The target is a type II toxin-antitoxin system toxin of the RelE/ParE family, from Archaea.

Target sequence: MLNNREIKVILSEEADKVYTELNEIVGQEKLKRIKSSFHQTLLRSILRIKDLLKSNPFAGNQIQKNKIPKGYIKKYEIENLWRIELANRWRLIYTINGNEVEITNFILDIFNHKNYDKIFRYKH

Starting minibinder sequence: MSKKEKKIRKKIAKELRKIVKVLRKIVKIVKKNIGSGEEQEKIVRELQRVIDDLRSLAIKLPDRKFN

All structures and binding outcomes here are computer predictions, not measurements.

## Round 1: R64I

Predicted binding after R64I is on par with that of the starting design, which remains the running best. In the binder's C-terminal loop, Arg64 makes a backbone-to-backbone hydrogen bond with target Leu11. Ile64 loses that bond and only grazes target Ile10, while binder Phe66 loses contact with target Leu47. These contacts appear dispensable in this version of the loop.

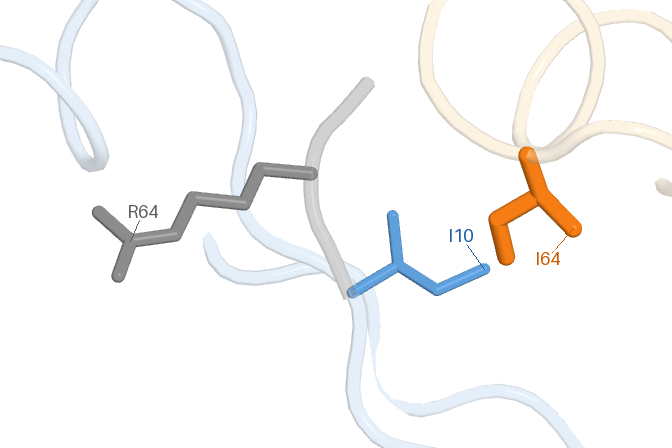
R64I near target Ile10, with the old binder laid onto the new pose, the old side chain in gray, the new one in orange and the target residue in blue. Here and below, any dashes link polar atoms that lie close in one sampled model; only those that persist from model to model count as bonds in the text.

## Round 2: R55W

The R55W variant is modelled to bind about as strongly as the running best, and is not kept. On binder helix 2, Arg55 hydrogen-bonds to target Asn97 and the Glu77 backbone. Trp55 bonds to the target backbone at Tyr76 and Glu77 and lies against Glu77, Thr95, Asn97 and Phe106. Binder Gln48 and Asp52 lose their hydrogen bonds to the target, which may cancel the benefit of the broader packing.

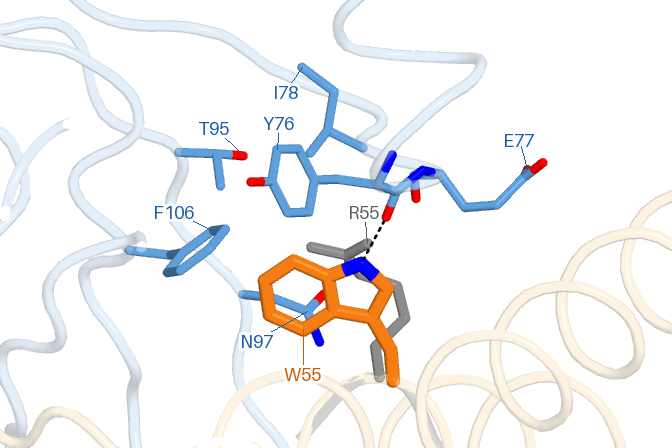
R55W among target Tyr76, Glu77, Thr95, Asn97 and Phe106.

## Round 3: R55Q/S56L

For the R55Q/S56L variant, we'd expect binding to be far weaker than the running best's, so neither edit is kept. These helix 2 edits remove side chains that hydrogen-bond to the target: Arg55 to Asn97 and the Glu77 backbone, and Ser56 to Glu102. The variant cannot be placed reliably on the target, so its contacts are unknown. Losing polar anchors is a plausible cause, but neither edit can be singled out.

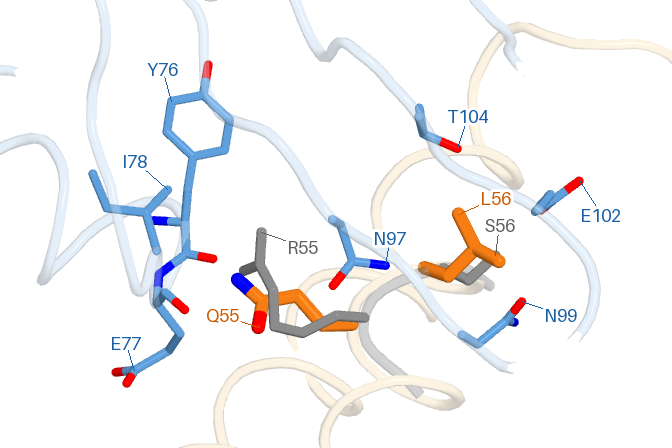
R55Q/S56L laid onto the earlier design's pose, near target Glu77, Asn97 and Glu102.

## Round 4: R17E

With R17E present, the binder's hold on the target is predicted to loosen sharply, and the edit is dropped. Arg17, on binder helix 1, rests against target Tyr76, whereas the Glu17 variant has no dependable modelled position. The charge reversal would put an acid near target Glu77, so repulsion may contribute.

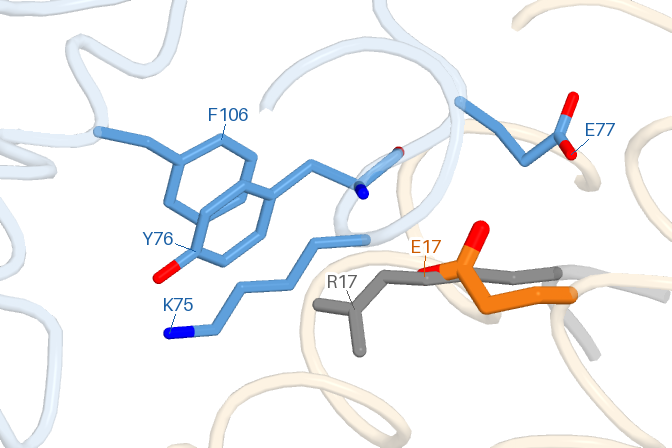
R17E with target Lys75, Tyr76, Glu77 and Phe106.

## Round 5: I59L

Computed binding after I59L is far worse than that of the running best, which keeps Ile59. This helix 2 residue nestles against target Ile10, Asn97 and Phe106. Leu59 retains the latter two but misses Ile10, and a new salt bridge from binder Lys21 to target Glu77 does not compensate. Leucine is similarly hydrophobic but branches farther from the backbone, suggesting that this patch is sensitive to shape.

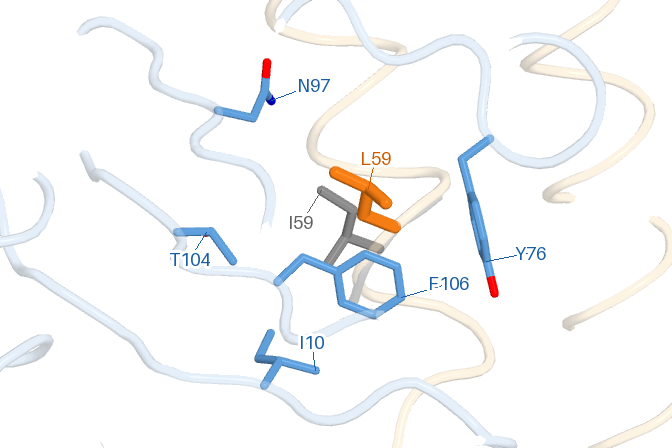
I59L beside target Ile10, Asn97 and Phe106.

## Round 6: I59K

The I59K variant is predicted to bind much less strongly than the running best and is set aside. No trustworthy arrangement of the complex emerges, so the lysine's contacts cannot be described. A flexible, charged side chain is probably a poor substitute for isoleucine against the nonpolar surfaces of target Ile10 and Phe106.

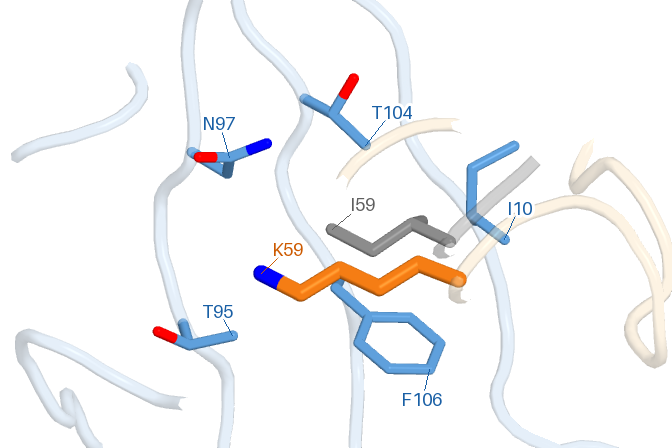
I59K with target Ile10, Thr95, Asn97, Thr104 and Phe106.

## Round 7: F66L

For the F66L variant, we'd expect binding to be stronger than the running best's, and it takes over that role. In the binder's loop, Leu66 preserves Phe66's backbone hydrogen bond with target Val9 and its packing against Val9, Leu11, Tyr19 and Lys50. It no longer reaches target Ile46, Leu47 or Ile107, while binder Val20 gains contact with target Glu77. The smaller side chain may seat more easily, though the contacts alone do not explain the gain.

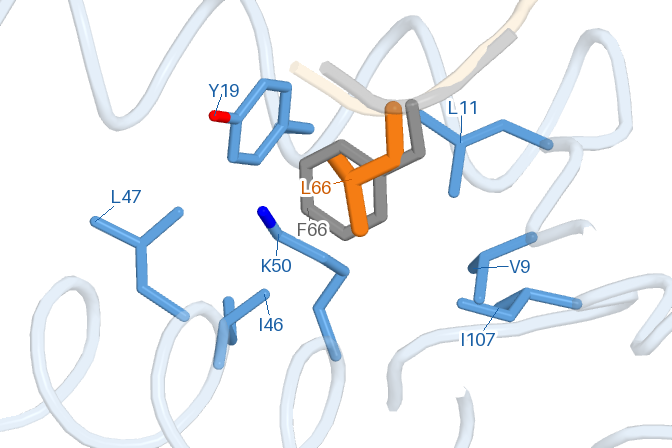
F66L among target Val9, Leu11, Tyr19, Ile46, Leu47, Lys50 and Ile107.

## Round 8: R17H

Once R17H is present, the binder's modelled hold loosens greatly, so Arg17 stays. His17 still lies against target Tyr76 and adds a hydrogen bond to its backbone, while binder Arg55 loses contact with target Glu79. These modest changes do not readily account for so large a drop, but they suggest that touching Tyr76 is not sufficient.

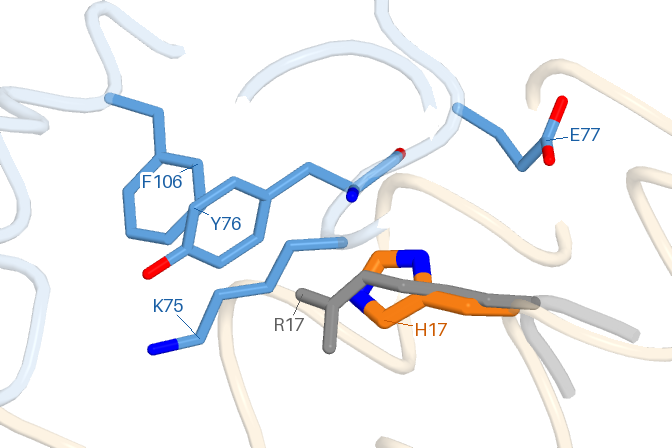
R17H beside target Lys75, Tyr76 and Glu77.

## Round 9: S56T

Predicted binding after S56T is worse than that of the running best, and the edit is not kept. Binder Ser56 hydrogen-bonds to target Glu102, whereas Thr56 merely leans on Glu102 and bonds to target Asn97 instead. Binder Arg64 also loses contact with target Ser12. The added methyl group may turn the hydroxyl away from its more useful, charged partner.

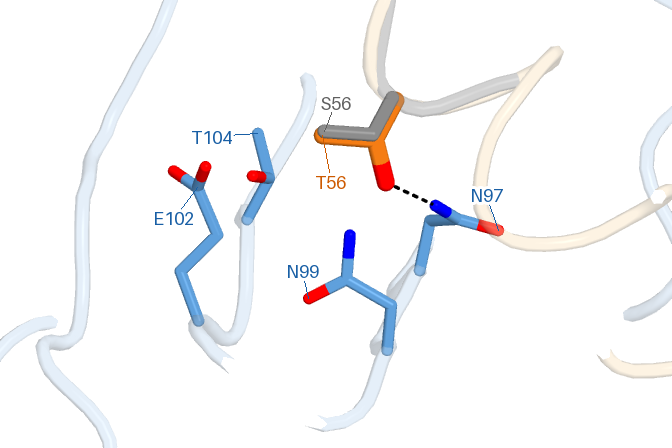
S56T near target Asn97, Asn99, Glu102 and Thr104.

## Round 10: R17Y/D53S

The R17Y/D53S variant is computed to bind far less strongly than the running best, and both edits are dropped. Tyr17 sits against target Tyr76, as Arg17 does. On binder helix 2, Ser53 gives up Asp53's hydrogen bond to target Asn99 and finds no lasting partner. The binder also sits differently on the target, and either edit or both could be responsible.

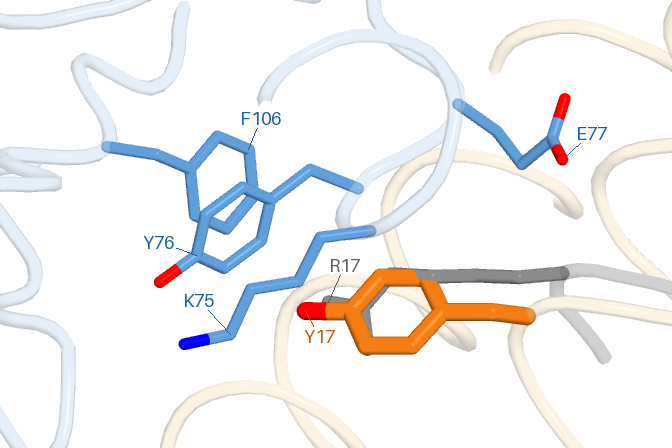
R17Y with target Lys75, Tyr76, Glu77 and Phe106.

## Round 11: R64L

For the R64L variant, we'd expect much weaker binding than the running best's, so Arg64 stays. Here the arginine makes its backbone bond with target Leu11 and lies along Leu11, Ser12, Glu13 and Asp16. Leu64 has no persistent target contact, and binder Leu66 loses both its backbone bond and its packing with target Val9.

Unlike the tolerated R64I, made alongside Phe66, this edit also disrupts the backbone pairing at position 66. The loop may depend more on Arg64 once Leu66 is present, or leucine and isoleucine may shape it differently.

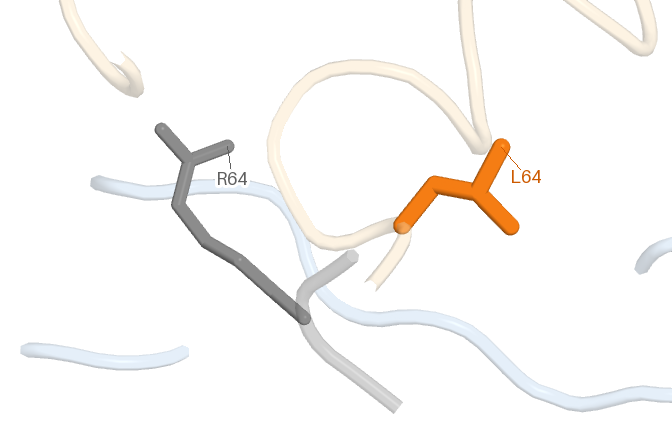
R64L, with the old binder laid onto the new pose and no target residue near enough to draw.

## Round 12: D63N

Provided D63N is present, the binder's hold is predicted to tighten, and this variant becomes the running best. In the binder's loop, Asp63 has no stable target contact, but Asn63 settles against target Leu11 and Phe106. A neutral amide is probably easier than a carboxylate to place beside these nonpolar residues. Elsewhere, binder Arg17 gains a hydrogen bond to the target's Lys75 backbone, while binder Arg64 stops packing against target Leu11 and Ser12.

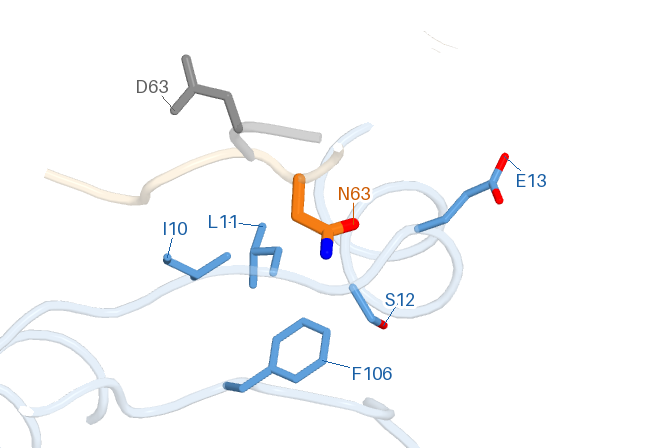
D63N near target Ile10, Leu11, Ser12, Glu13 and Phe106.

## Round 13: K60F/R64E

Modelled binding after K60F/R64E is far worse than that of the running best, and the pair is discarded. On binder helix 2, Phe60 touches target Lys8, Ile10, Glu102 and Thr104. It removes the positive charge near Lys8 but forfeits Lys60's salt bridge to Glu102.

Binder Glu64 keeps the backbone bond with target Leu11, yet loses the arginine's salt bridge to Asp16 and contact with Tyr19. Both edits remove positive charge beside target acids, a likely cost that cannot be divided between them.

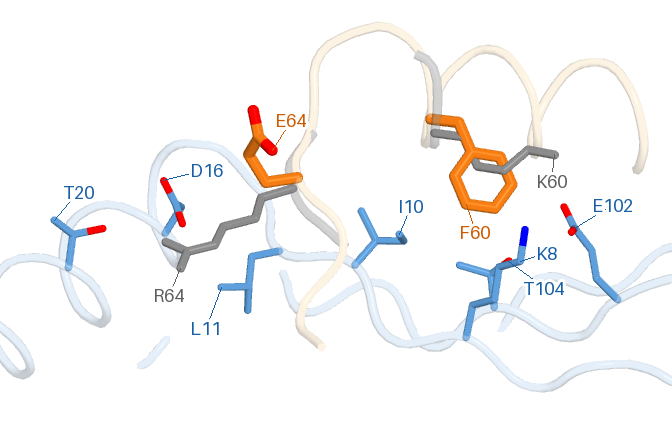
K60F/R64E with target Lys8, Ile10, Leu11, Asp16 and Glu102.

## Round 14: K21R

The K21R variant is expected to bind about as strongly as the running best, so Lys21 stays. Either side chain reaches from binder helix 1 to target Glu77, and arginine adds a salt bridge. That bridge may be worth little because binder Arg24 already offers Glu77 a positive partner.

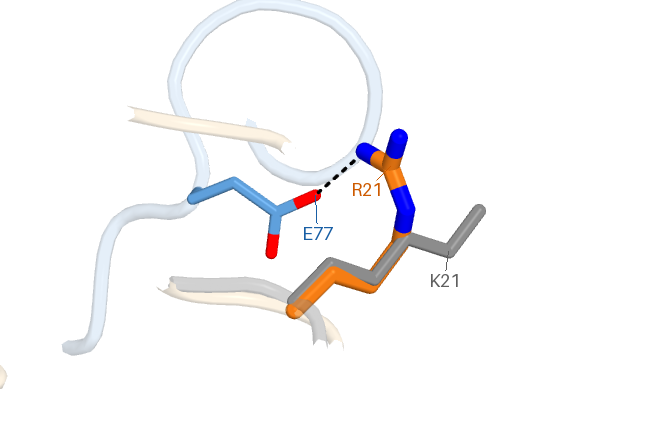
K21R beside target Glu77.

## Round 15: S56N

For the S56N variant, we'd expect binding on par with the running best's, and Ser56 stays. Binder Asn56 preserves the hydrogen bond to target Glu102, packs against it and adds a bond to target Thr104. Taken with S56T, this suggests that keeping the Glu102 bond matters more than gaining other partners.

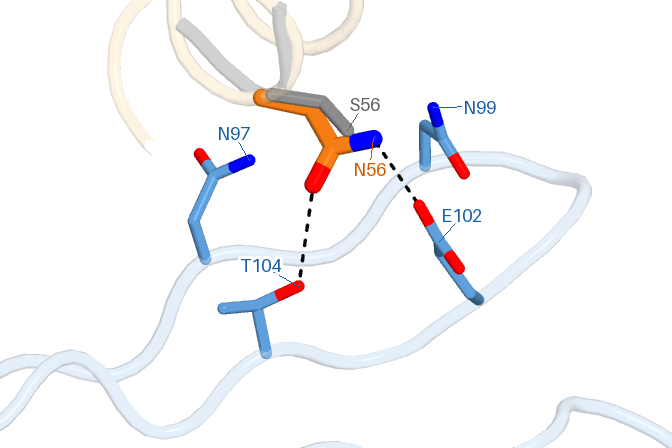
S56N among target Asn97, Asn99, Glu102 and Thr104.

## Round 16: R55A/L66V

With R55A/L66V present, the binder's hold is predicted to loosen, and neither edit is carried forward. Ala55 only brushes target Asn97 and lacks the arginine's hydrogen bonds, while binder Gln48 loses its bond to target Glu79. Val66 keeps the backbone bond with target Val9 and contact with Leu11 and Lys50, but no longer packs against Val9 or Tyr19. Both side chains are shorter, and either loss of reach could explain the decline.

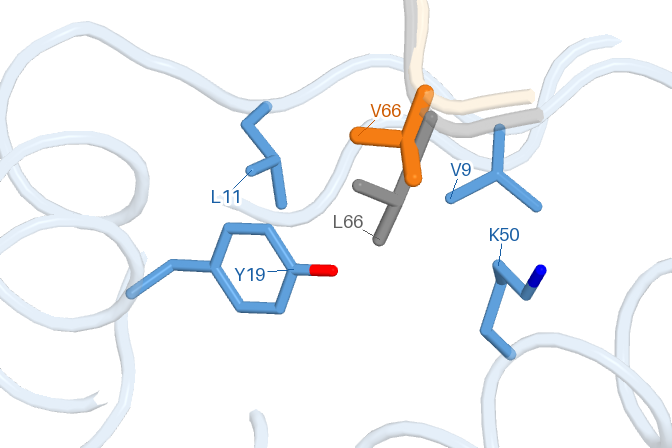
L66V with target Val9, Leu11, Tyr19 and Lys50.

## Round 17: R17F/D52N

Predicted binding after R17F/D52N is better than that of the running best, and both edits are kept. Phe17 stays against target Tyr76, giving up the arginine's contact with Glu77 and its bond to the Lys75 backbone.

On binder helix 2, Asn52 retains Asp52's backbone hydrogen bond to target Asn97 and its packing against Gly98 and Asn99, and adds a bond to the Gly98 backbone. It also removes a negative charge beside target Glu79, which binder Arg55 now contacts. Relief of repulsion is a plausible contribution, but neither edit is tested alone.

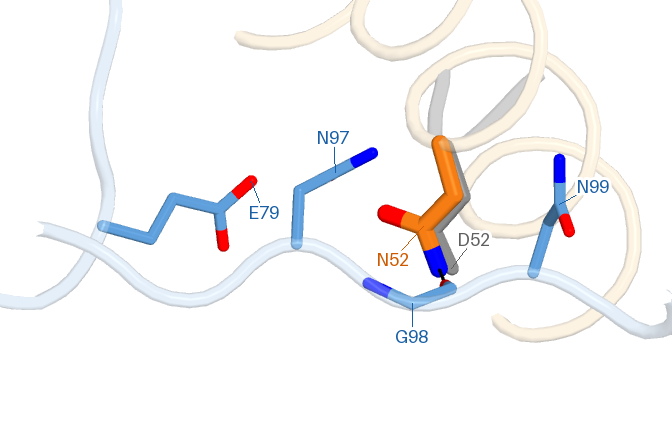
D52N near target Glu79, Asn97, Gly98 and Asn99.

## The overall best

The top-ranked variant carries R17F/D52N/D63N/L66 in place of the starting Arg17, Asp52, Asp63 and Phe66, and its predicted binding is far better than the starting design's.

Final sequence: MSKKEKKIRKKIAKELFKIVKVLRKIVKIVKKNIGSGEEQEKIVRELQRVINDLRSLAIKLPNRKLN

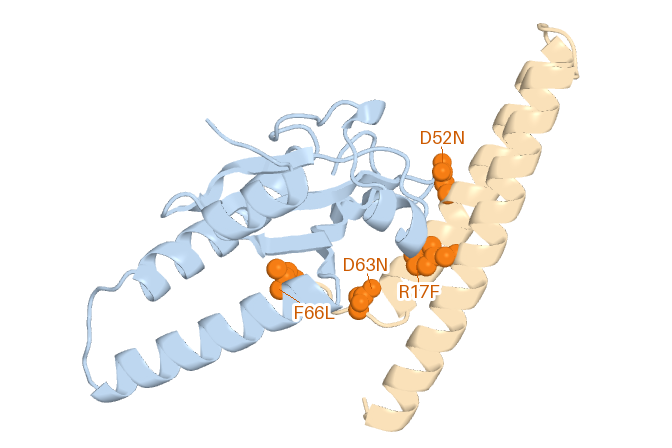
The whole final complex, with the target in pale blue, the binder in pale orange and the side chains that differ from the start as orange spheres.

## What this target wants

On binder helix 2, the predictions favor isoleucine at 59 against target Ile10 and Phe106, and serine or asparagine at 56 to hydrogen-bond with target Glu102. Position 55 appears to want a large hydrogen-bond donor, arginine or tryptophan, that reaches the target's Glu77 backbone. The best design also has Asn52, Asp53 and Lys60 along target residues 97 to 102, though those positions are changed only in paired edits.

In the binder's loop, the predictions favor neutral Asn63 and Leu66, whose backbone pairs with target Val9. With Leu66 present, they also favor keeping Arg64, which bridges to target Asp16. On helix 1, position 17 meets target Tyr76 with arginine or, alongside Asn52, phenylalanine, while binder Lys21 and Arg24 face target Glu77.

The predictions disfavor leucine or lysine at binder position 59, threonine at 56, glutamate or histidine at 17, and leucine at 64 alongside Leu66. More tentatively, they argue against shortening positions 55 and 66 together and against adding negative charge near the target's acidic residues.